# Tuning a nanobody against a bacterial cation transporter

Our target is a bacterial cation transporter, or possibly one domain of it: MDYQILHTTLGRFRIRVPDLSNNPHYARRLDWLVASLDFVTDVRINVQTGSLIIHYEASEVLSGTLLENIFTAIRQASITEIPHSYLLFER

Our starting binder is a nanobody: QVQLVESGGGLVQAEGSLRLSCLVSGDIFSVVPVGWYRQAPGKQREFVARITPGGSTTYADSVRGRFTISKDNSKKTLYLQMGSLQPEDTAVYYCRLRSFNDYWGQGTQVTVSS

Computed backbone of the complex, before any changes:
Amino acid sequence: MDYQILHTTLGRFRIRVPDLSNNPHYARRLDWLVASLDFVTDVRINVQTGSLIIHYEASEVLSGTLLENIFTAIRQASITEIPHSYLLFER
Amino acid sequence: QVQLVESGGGLVQAEGSLRLSCLVSGDIFSVVPVGWYRQAPGKQREFVARITPGGSTTYADSVRGRFTISKDNSKKTLYLQMGSLQPEDTAVYYCRLRSFNDYWGQGTQVTVSS
């Protein structure tokens, strides 16, 4: 199972994504993919717990539609190339 | 090292307009979402608007139809055009660049008089 929904409230999801645990490359790719989704207003990732927290503007999107896009990003993050300038702050 | 500098705030009468700018240093500007937040006295900071690298925009319900977010990648500048301003829009407005880390500007004060 690629993920587990832990908590849902209007405008916020918390999702466990096991591939995030101690996997900073995956975490950066997932962060970039999810942060770029329509209607998403904030993303927080905790690589220690493998959790993904997403805030979104609930008045513009059905939560089920956004969840499907998040699930797609979780599946794609293992193979997605991301821009070098996104990585610059790693030094 | 990303620095964000807001400008364009000020005092404006109700129903007036104002345009905020945020100059961003750093190559990351064009490849991550950027947006505006605001904090009124005694309130929690709230989302206003954001724009994605692909140009898709999202607005808080309270500002939809009155505010327009845009950006110019070549100038690394984020804009917020605010129209039909009301006293409840009074706040410090912050620009934010979200990558794996958070980067915030220092804020610019907008005051709307009745």
């Amino acid at each position: 199972m690629d993920y587990q929904i832990l908590h849902t409230t209007l405008g916020r999801f918390r999702i466990r994504v096991p591939d995030l645990s101690n996997n900073p490359h995956y975490a950066r790719r997932l962060d970039w993919l999810v942060a770029s989704l329509d209607f998403v207003t904030d993303v927080r990732i905790n690589v220690q717990t493998g959790s993904l927290i997403i805030h979104y503007e609930a008045s513009e999107v059905l939560s089920g539609t956004l969840l499907e896009n998040i699930f797609t990003a979780i599946r794609q993050a293992s193979i997605t190339e991301i821009p070098h300038s996104y990585l610059l702050f790693e030094r | 090292q990303v620095q964000l500098v807001e400008s364009g705030g000020g005092l404006v009468q109700a129903e007036g307009s104002l345009r905020l700018s945020c100059l961003v240093s750093g190559d990351i500007f064009s490849v991550v979402p950027v947006g505006w937040y605001r904090q009124a006295p005694g309130k929690q900071r709230e989302f206003v608007a954001r724009i994605t690298p692909g140009g898709s925009t999202t607005y808080a319900d309270s500002v939809r139809g009155r505010f327009t977010i845009s950006k110019d990648n070549s100038k690394k500048t984020l804009y917020l055009q605010m129209g039909s301003l009301q006293p409840e829009d009074t706040a410090v407005y912050y620009c934010r660049l979200r990558s794996f880390n958070d980067y915030w500007g220092q804020g610019t004060q907008v005051t709307v008089s009745s």

The structures and binding outcomes here are all computed predictions, not measurements. Residues are numbered sequentially along each chain, not by an antibody scheme.

Let's walk around the site. The binder's CDR1 lies against a largely hydrophobic surface formed by target Trp32, Ala35, Pro83, Tyr86 and Phe89. CDR2 and the framework meet the target's stretch from Ala35 to Thr41 and reach its Glu57, Ser59 and Glu60. CDR3 faces target Arg28, Asp31, Asp42, Val43 and Tyr86.

Each mutant is made from the best design so far, which we call the reference, and compared with it.

## 1. R98E

R98E appears to impair predicted binding. In CDR3, Arg98 forms salt bridges with target Asp31 and Asp42, and both packs against target Val43 and hydrogen-bonds to its backbone. With glutamate, no reliable complex emerges. A negative charge between these aspartates probably turns attraction into repulsion, and Arg98 stays.

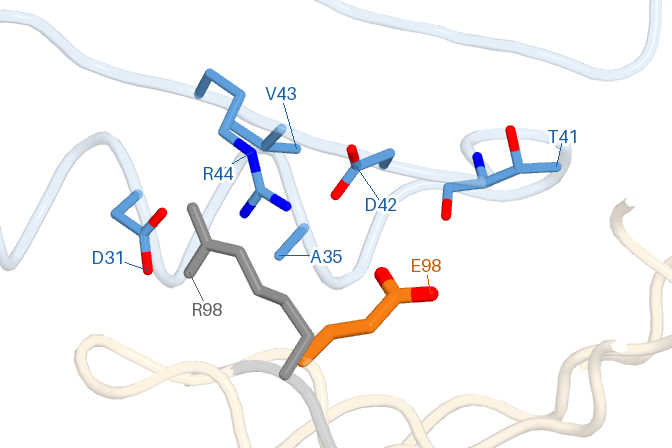
R98E, laid onto the earlier design's pose, with the old side chain gray, the new one orange, and target residues including Asp31, Asp42 and Val43 blue. The close-ups each come from a single predicted structure, whose polar contacts are dashed; the text follows the consensus of the predictions, so the two can differ.

## 2. D102W

Swapped into the reference, D102W weakens modelled binding. The binder's Asp102 sits near the like charge of target Asp42, so you might expect its removal to help. Yet the tryptophan mutant cannot be placed with confidence. Perhaps the large ring disturbs CDR3, but we have no contacts to check.

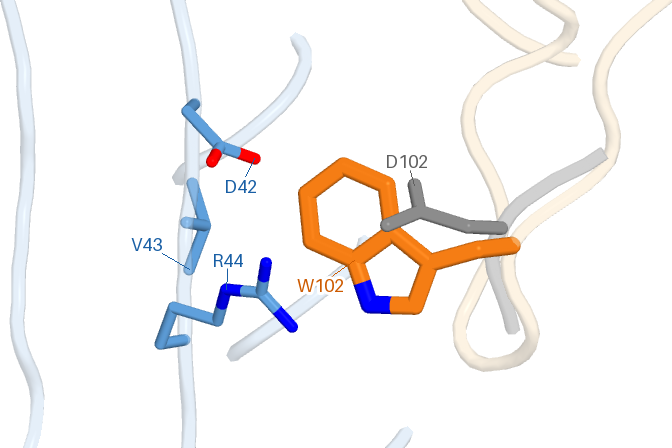
D102W beside target Asp42, Val43 and Arg44.

## 3. S99R

With S99R, the binder is expected to underperform the reference. Ser99 in CDR3 rests against target Tyr86, while the arginine mutant finds no convincing fit. A long, charged side chain may be hard to accommodate beside that ring.

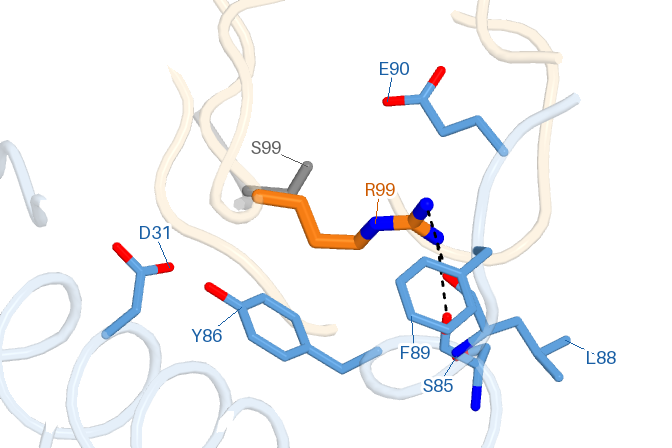
S99R with target Asp31, Tyr86, Phe89 and Glu90.

## 4. R50L

Next, R50L. The predicted verdict: a gain. Arg50 in CDR2 hydrogen-bonds to the backbone of target Ala35, Leu37 and Val40, whereas leucine only grazes target Val40 and Thr41. The contacts alone don't explain this, though burying arginine's charge may cost more than its hydrogen bonds repay.

R50L joins the reference. In this new complex, the binder's Ser99 and Phe100 also reach target Glu90.

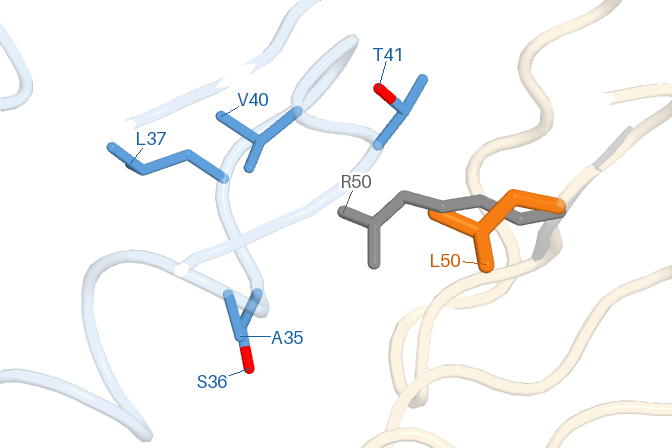
R50L with target Ala35, Leu37, Val40 and Thr41.

## 5. S99V

Following S99V, computed binding is reduced. The binder's Ser99 now hydrogen-bonds to target Glu90. Valine has no hydroxyl and leans on target Tyr86 and Phe89 instead. In this reference, the added packing seems not to make up for the lost bond.

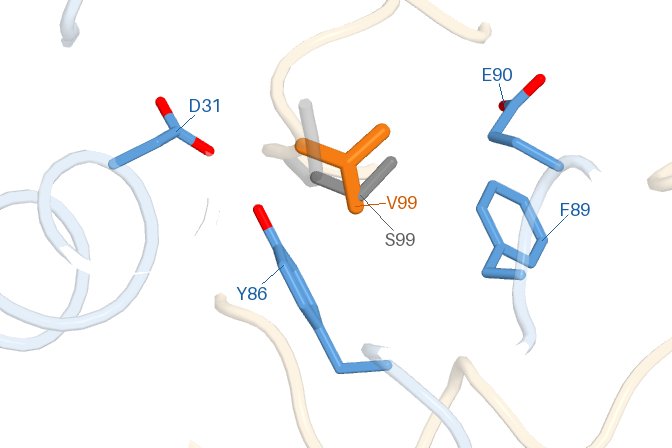
S99V among target Tyr86, Phe89 and Glu90.

## 6. F100N

F100N appears to lower predicted affinity. Phe100 in CDR3 lies across target Ala27, Arg28, Asp31 and Glu90, and its backbone hydrogen-bonds to that glutamate. Asparagine keeps only the packing on Glu90, although binder Val31 picks up target Tyr86. Even charged residues offer carbon atoms to pack against, and a small polar amide probably covers them poorly.

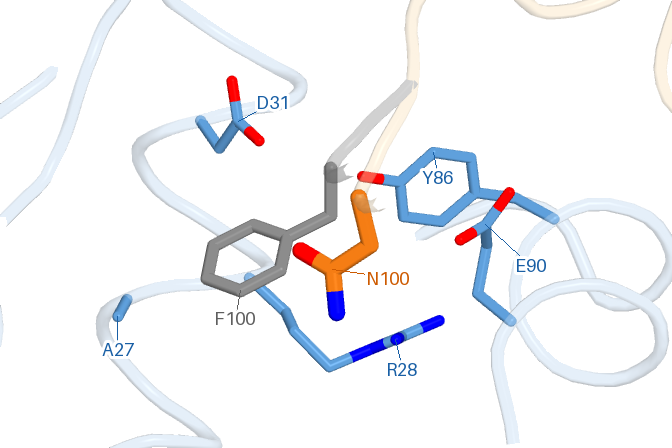
F100N with target Ala27, Arg28, Asp31 and Glu90.

## 7. I28D

Introduced into the reference, I28D impairs modelled binding. Ile28 in CDR1 nestles against target Tyr86 and Phe89, and aspartate trades that for a hydrogen bond to target Ser85. CDR3 changes too: Phe100 gains target Tyr86, but Ser99, Phe100 and Asn101 each lose a contact with target Glu90. Hydrophobic packing here may therefore help position the neighbouring loop.

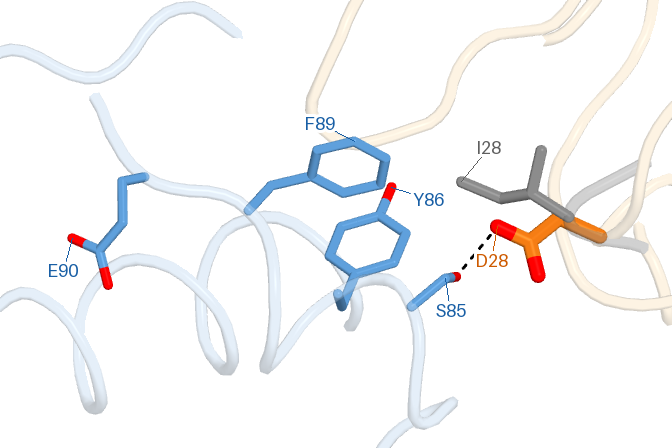
I28D beside target Ser85, Tyr86, Phe89 and Glu90.

## 8. F100D

As long as it carries F100D, the binder is expected to fall far behind the reference. Without the ring that covers target Ala27, Arg28, Asp31 and Glu90, we get no dependable arrangement of the chains. Aspartate resembles asparagine in size, so the larger penalty plausibly comes from its charge, next to target Asp31 and Glu90.

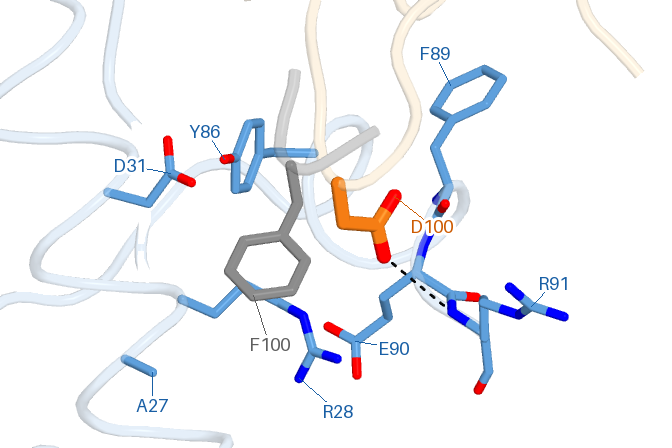
F100D with target Arg28, Asp31, Tyr86 and Glu90.

## 9. V31Y

Now V31Y. The computed verdict: a loss. Val31 in CDR1 sits on target Pro83 and hydrogen-bonds through its backbone to target Trp32. Tyrosine keeps both interactions and also touches target Ser85, so the contacts don't account for the result. A compact side chain may simply fit better.

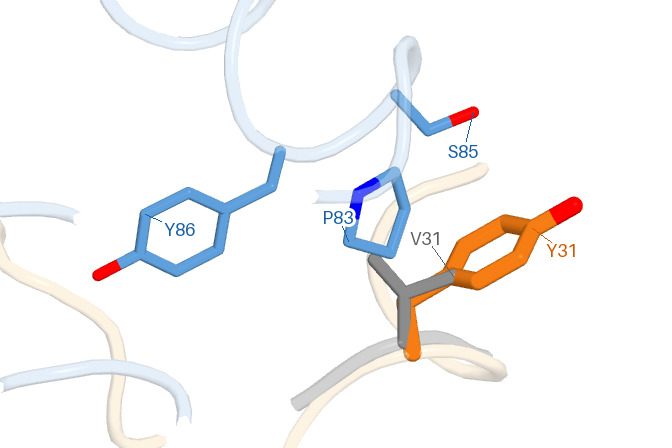
V31Y beside target Pro83, Ser85 and Tyr86.

## 10. L50M

After L50M, predicted binding is essentially unaltered. The binder's Leu50 just brushes target Val40 and Thr41, while methionine settles against Thr41. Either nonpolar side chain serves, which fits the idea that the earlier gain comes from removing arginine. The reference keeps leucine.

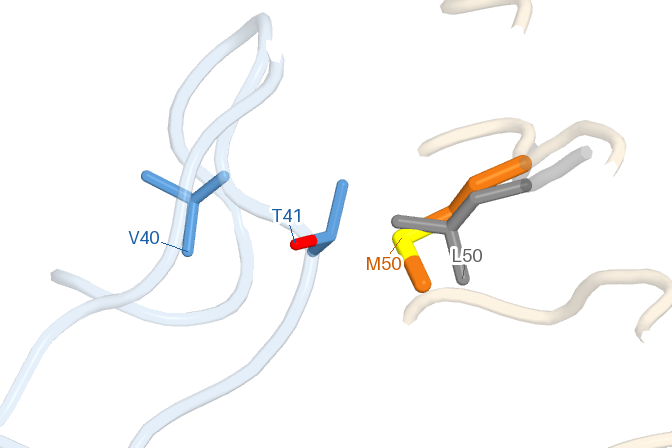
L50M with target Val40 and Thr41.

## 11. D102V

D102V appears to weaken modelled binding. Neither aspartate nor valine at this CDR3 position holds a lasting contact with the target, and binder Phe100 even gains packing on target Ile45. The contacts offer no explanation. Since tryptophan also loses here, aspartate may support the loop's shape or suit its exposure to water.

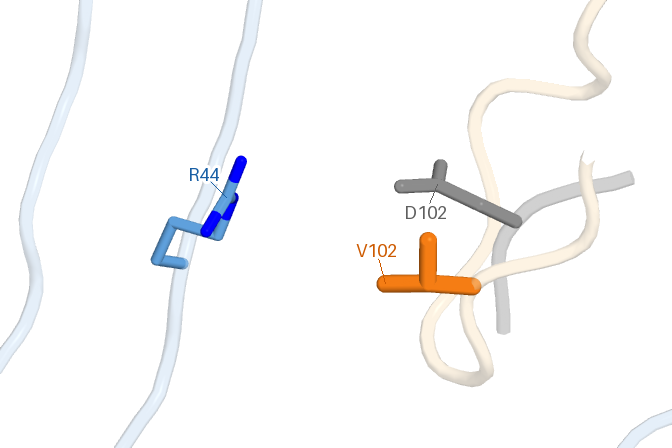
D102V with target Arg44.

## 12. S56G

Placed in the reference, S56G boosts predicted binding. Ser56 in CDR2 hydrogen-bonds to target Asp38, which glycine hardly reaches. The lost bond doesn't explain a gain, but glycine allows backbone angles that other residues resist, and it may let the loop relax. The reference becomes R50L/S56G.

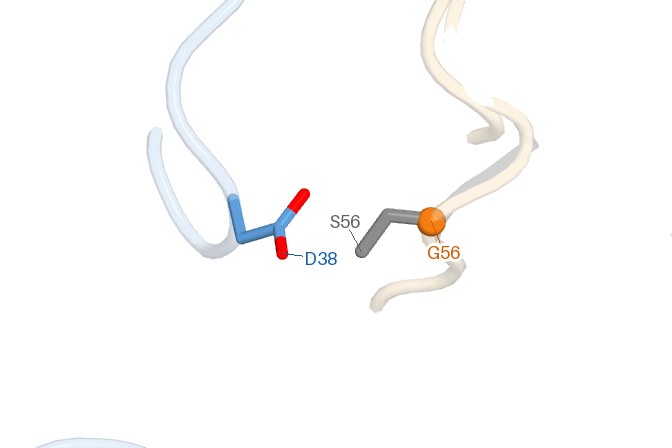
S56G beside target Asp38.

## 13. V31D

With V31D included, the binder is predicted to trail the reference. The new aspartate retains valine's backbone hydrogen bond to target Trp32 and its packing on target Pro83. Farther off, binder Val2 and Tyr103 both let go of target Phe89. A charge is probably costly on this hydrophobic surface and may shift how the binder sits.

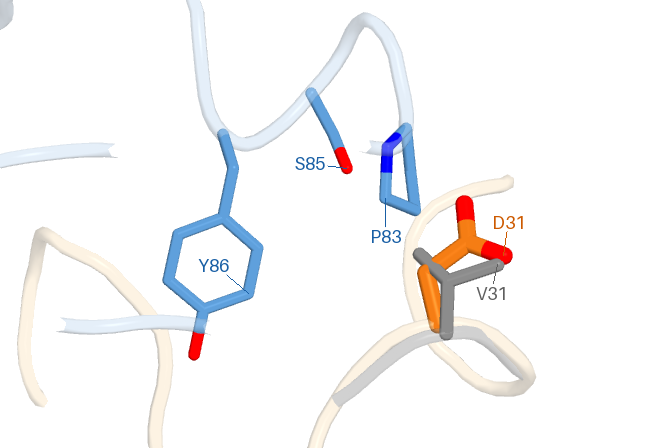
V31D with target Pro83, Ser85 and Tyr86.

## 14. Y103L

We turn to Y103L. The predicted verdict: neutral. Leucine packs against target Phe89, as Tyr103 of CDR3 does, so the aromatic ring seems dispensable. Binder Phe100 adds contacts with target Ala27 and Asp31, and binder Asn101 with target Glu90, to no net benefit. Tyr103 stays.

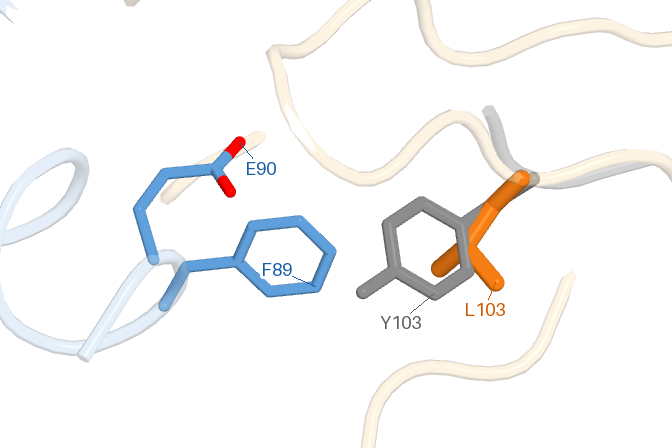
Y103L beside target Phe89 and Glu90.

## 15. F100P

Following F100P, computed binding is enhanced. Proline gives up phenylalanine's contact with target Arg28 and its backbone hydrogen bond to target Glu90, but packs against target Asp31, Tyr86 and Glu90.

The surroundings adjust as well. Binder Ile28 reaches target Glu90, binder Val31 meets target Tyr86, and binder Asn101 hydrogen-bonds to the backbone of target Phe89. Binder Asp102 is no longer close to target Asp42, while binder Tyr103 loses its packing on target Phe89. Proline is nonpolar, unlike asparagine and aspartate, and its ring may hold CDR3 in a favourable shape. The reference is now R50L/S56G/F100P.

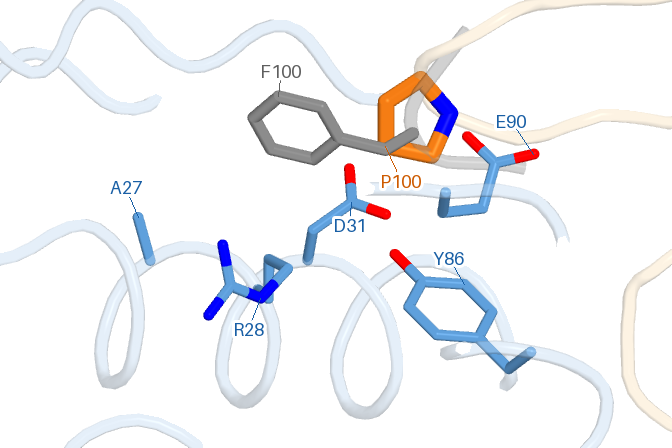
F100P with target Arg28, Asp31, Tyr86 and Glu90.

## 16. V31D

On this new reference, V31D appears to impair predicted binding again. The binder's aspartate keeps target Trp32 and Pro83, but exchanges valine's packing on target Tyr86 for a hydrogen bond to target Ser85. Binder Ile28 and Ser99 lose target Glu90, and new contacts from binder Arg98, Pro100 and Asn101 evidently don't compensate. The repeated loss suggests that this spot dislikes negative charge.

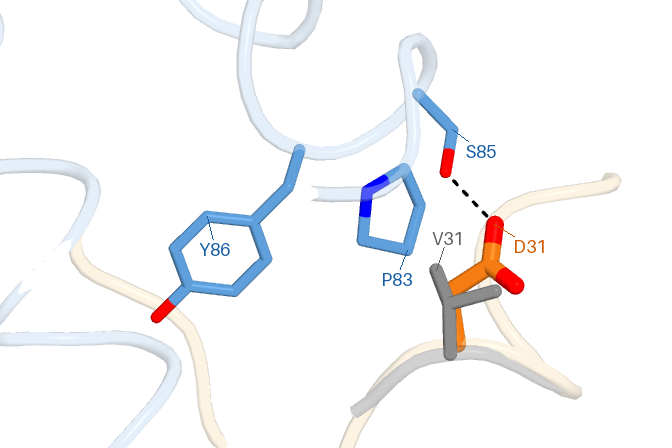
V31D beside target Pro83, Ser85 and Tyr86.

## 17. S99V

Swapped into the current reference, S99V leaves modelled binding about the same. Valine gives up serine's hydrogen bond and packing with target Glu90 and rests on target Phe89. Other contacts come and go: binder Tyr103 regains target Phe89, for instance, while binder Pro100 loses target Asp31. The same mutation is a loss in the earlier reference, so its cost seems to depend on the rest of the binder. Ser99 stays.

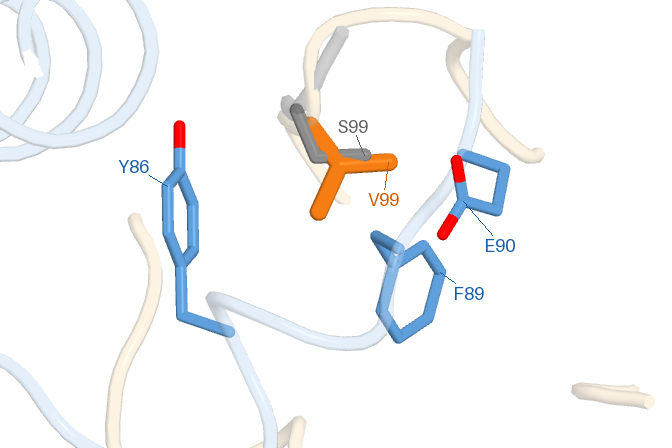
S99V with target Tyr86, Phe89 and Glu90.

## 18. P53I

Carrying P53I, the binder is expected to do far worse than the reference. Pro53 in CDR2 only skims target Ser36, yet the isoleucine mutant has no trustworthy placement on the target. So light a contact can't explain the drop. Proline more likely matters by shaping the loop.

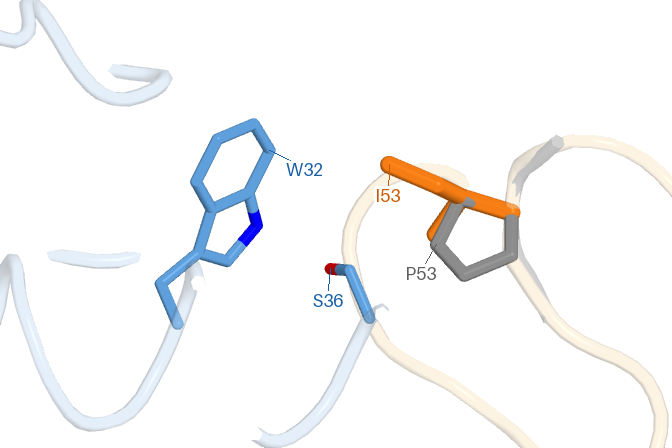
P53I beside target Trp32 and Ser36.

## 19. P53L

Consider P53L. The predicted verdict: a large loss. Leucine replaces the binder's proline at its glancing contact with target Ser36, and the complex again becomes uncertain. Leucine and isoleucine branch differently but fare alike, which points to the loss of proline's constraint, or to too much bulk.

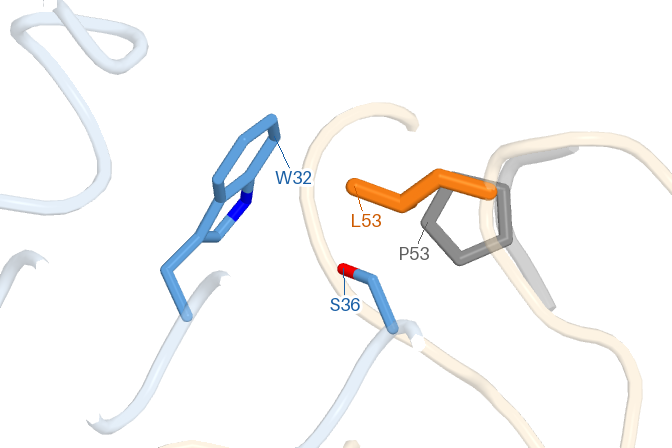
P53L with target Trp32 and Ser36.

## What this target wants

The best design carries R50L/S56G/F100P and is predicted to bind far better than the starting nanobody, with a confidently modelled interface.

Here is its sequence: QVQLVESGGGLVQAEGSLRLSCLVSGDIFSVVPVGWYRQAPGKQREFVALITPGGGTTYADSVRGRFTISKDNSKKTLYLQMGSLQPEDTAVYYCRLRSPNDYWGQGTQVTVSS

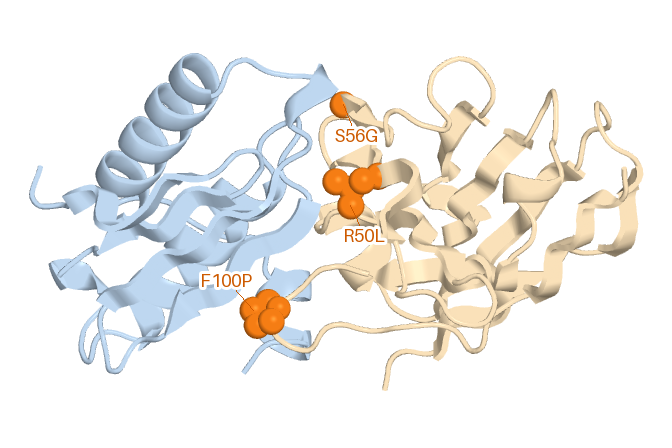
The whole final complex, with the target pale blue, the binder pale orange and the side chains changed by R50L/S56G/F100P as orange spheres.

So what do the predictions favor? At the target's acidic patch, they favor positive charge. Binder Arg98 bridges target Asp31 and Asp42, and binder Arg96, which is never mutated here, also pairs with Asp42. On the hydrophobic surface of target Pro83, Tyr86 and Phe89, they favor compact aliphatic side chains, the binder's Ile28 and Val31.

In CDR3, position 100 does best with a nonpolar ring, proline ahead of phenylalanine. Ser99 and Asn101 hydrogen-bond to target Glu90, although valine is tolerated at 99 in the final background. Asp102 is worth keeping despite its lack of steady contacts, and leucine can stand in for Tyr103, at least alongside Phe100.

In CDR2, the predictions favor leucine or methionine at 50, proline at 53 and glycine at 56. The binder's Tyr37, Phe47, Thr58, Tyr59 and Arg64 carry the interface around target Phe39, Thr41 and Glu60, but their preferences remain untested.

On the binder, they argue against acidic residues at 28, 31, 98 and 100, bulky ones at 31 and 99, and replacements for Pro53. And they warn against judging a residue by its hydrogen bonds alone, since every mutation carried forward gives up hydrogen bonding at its own position and still improves predicted binding.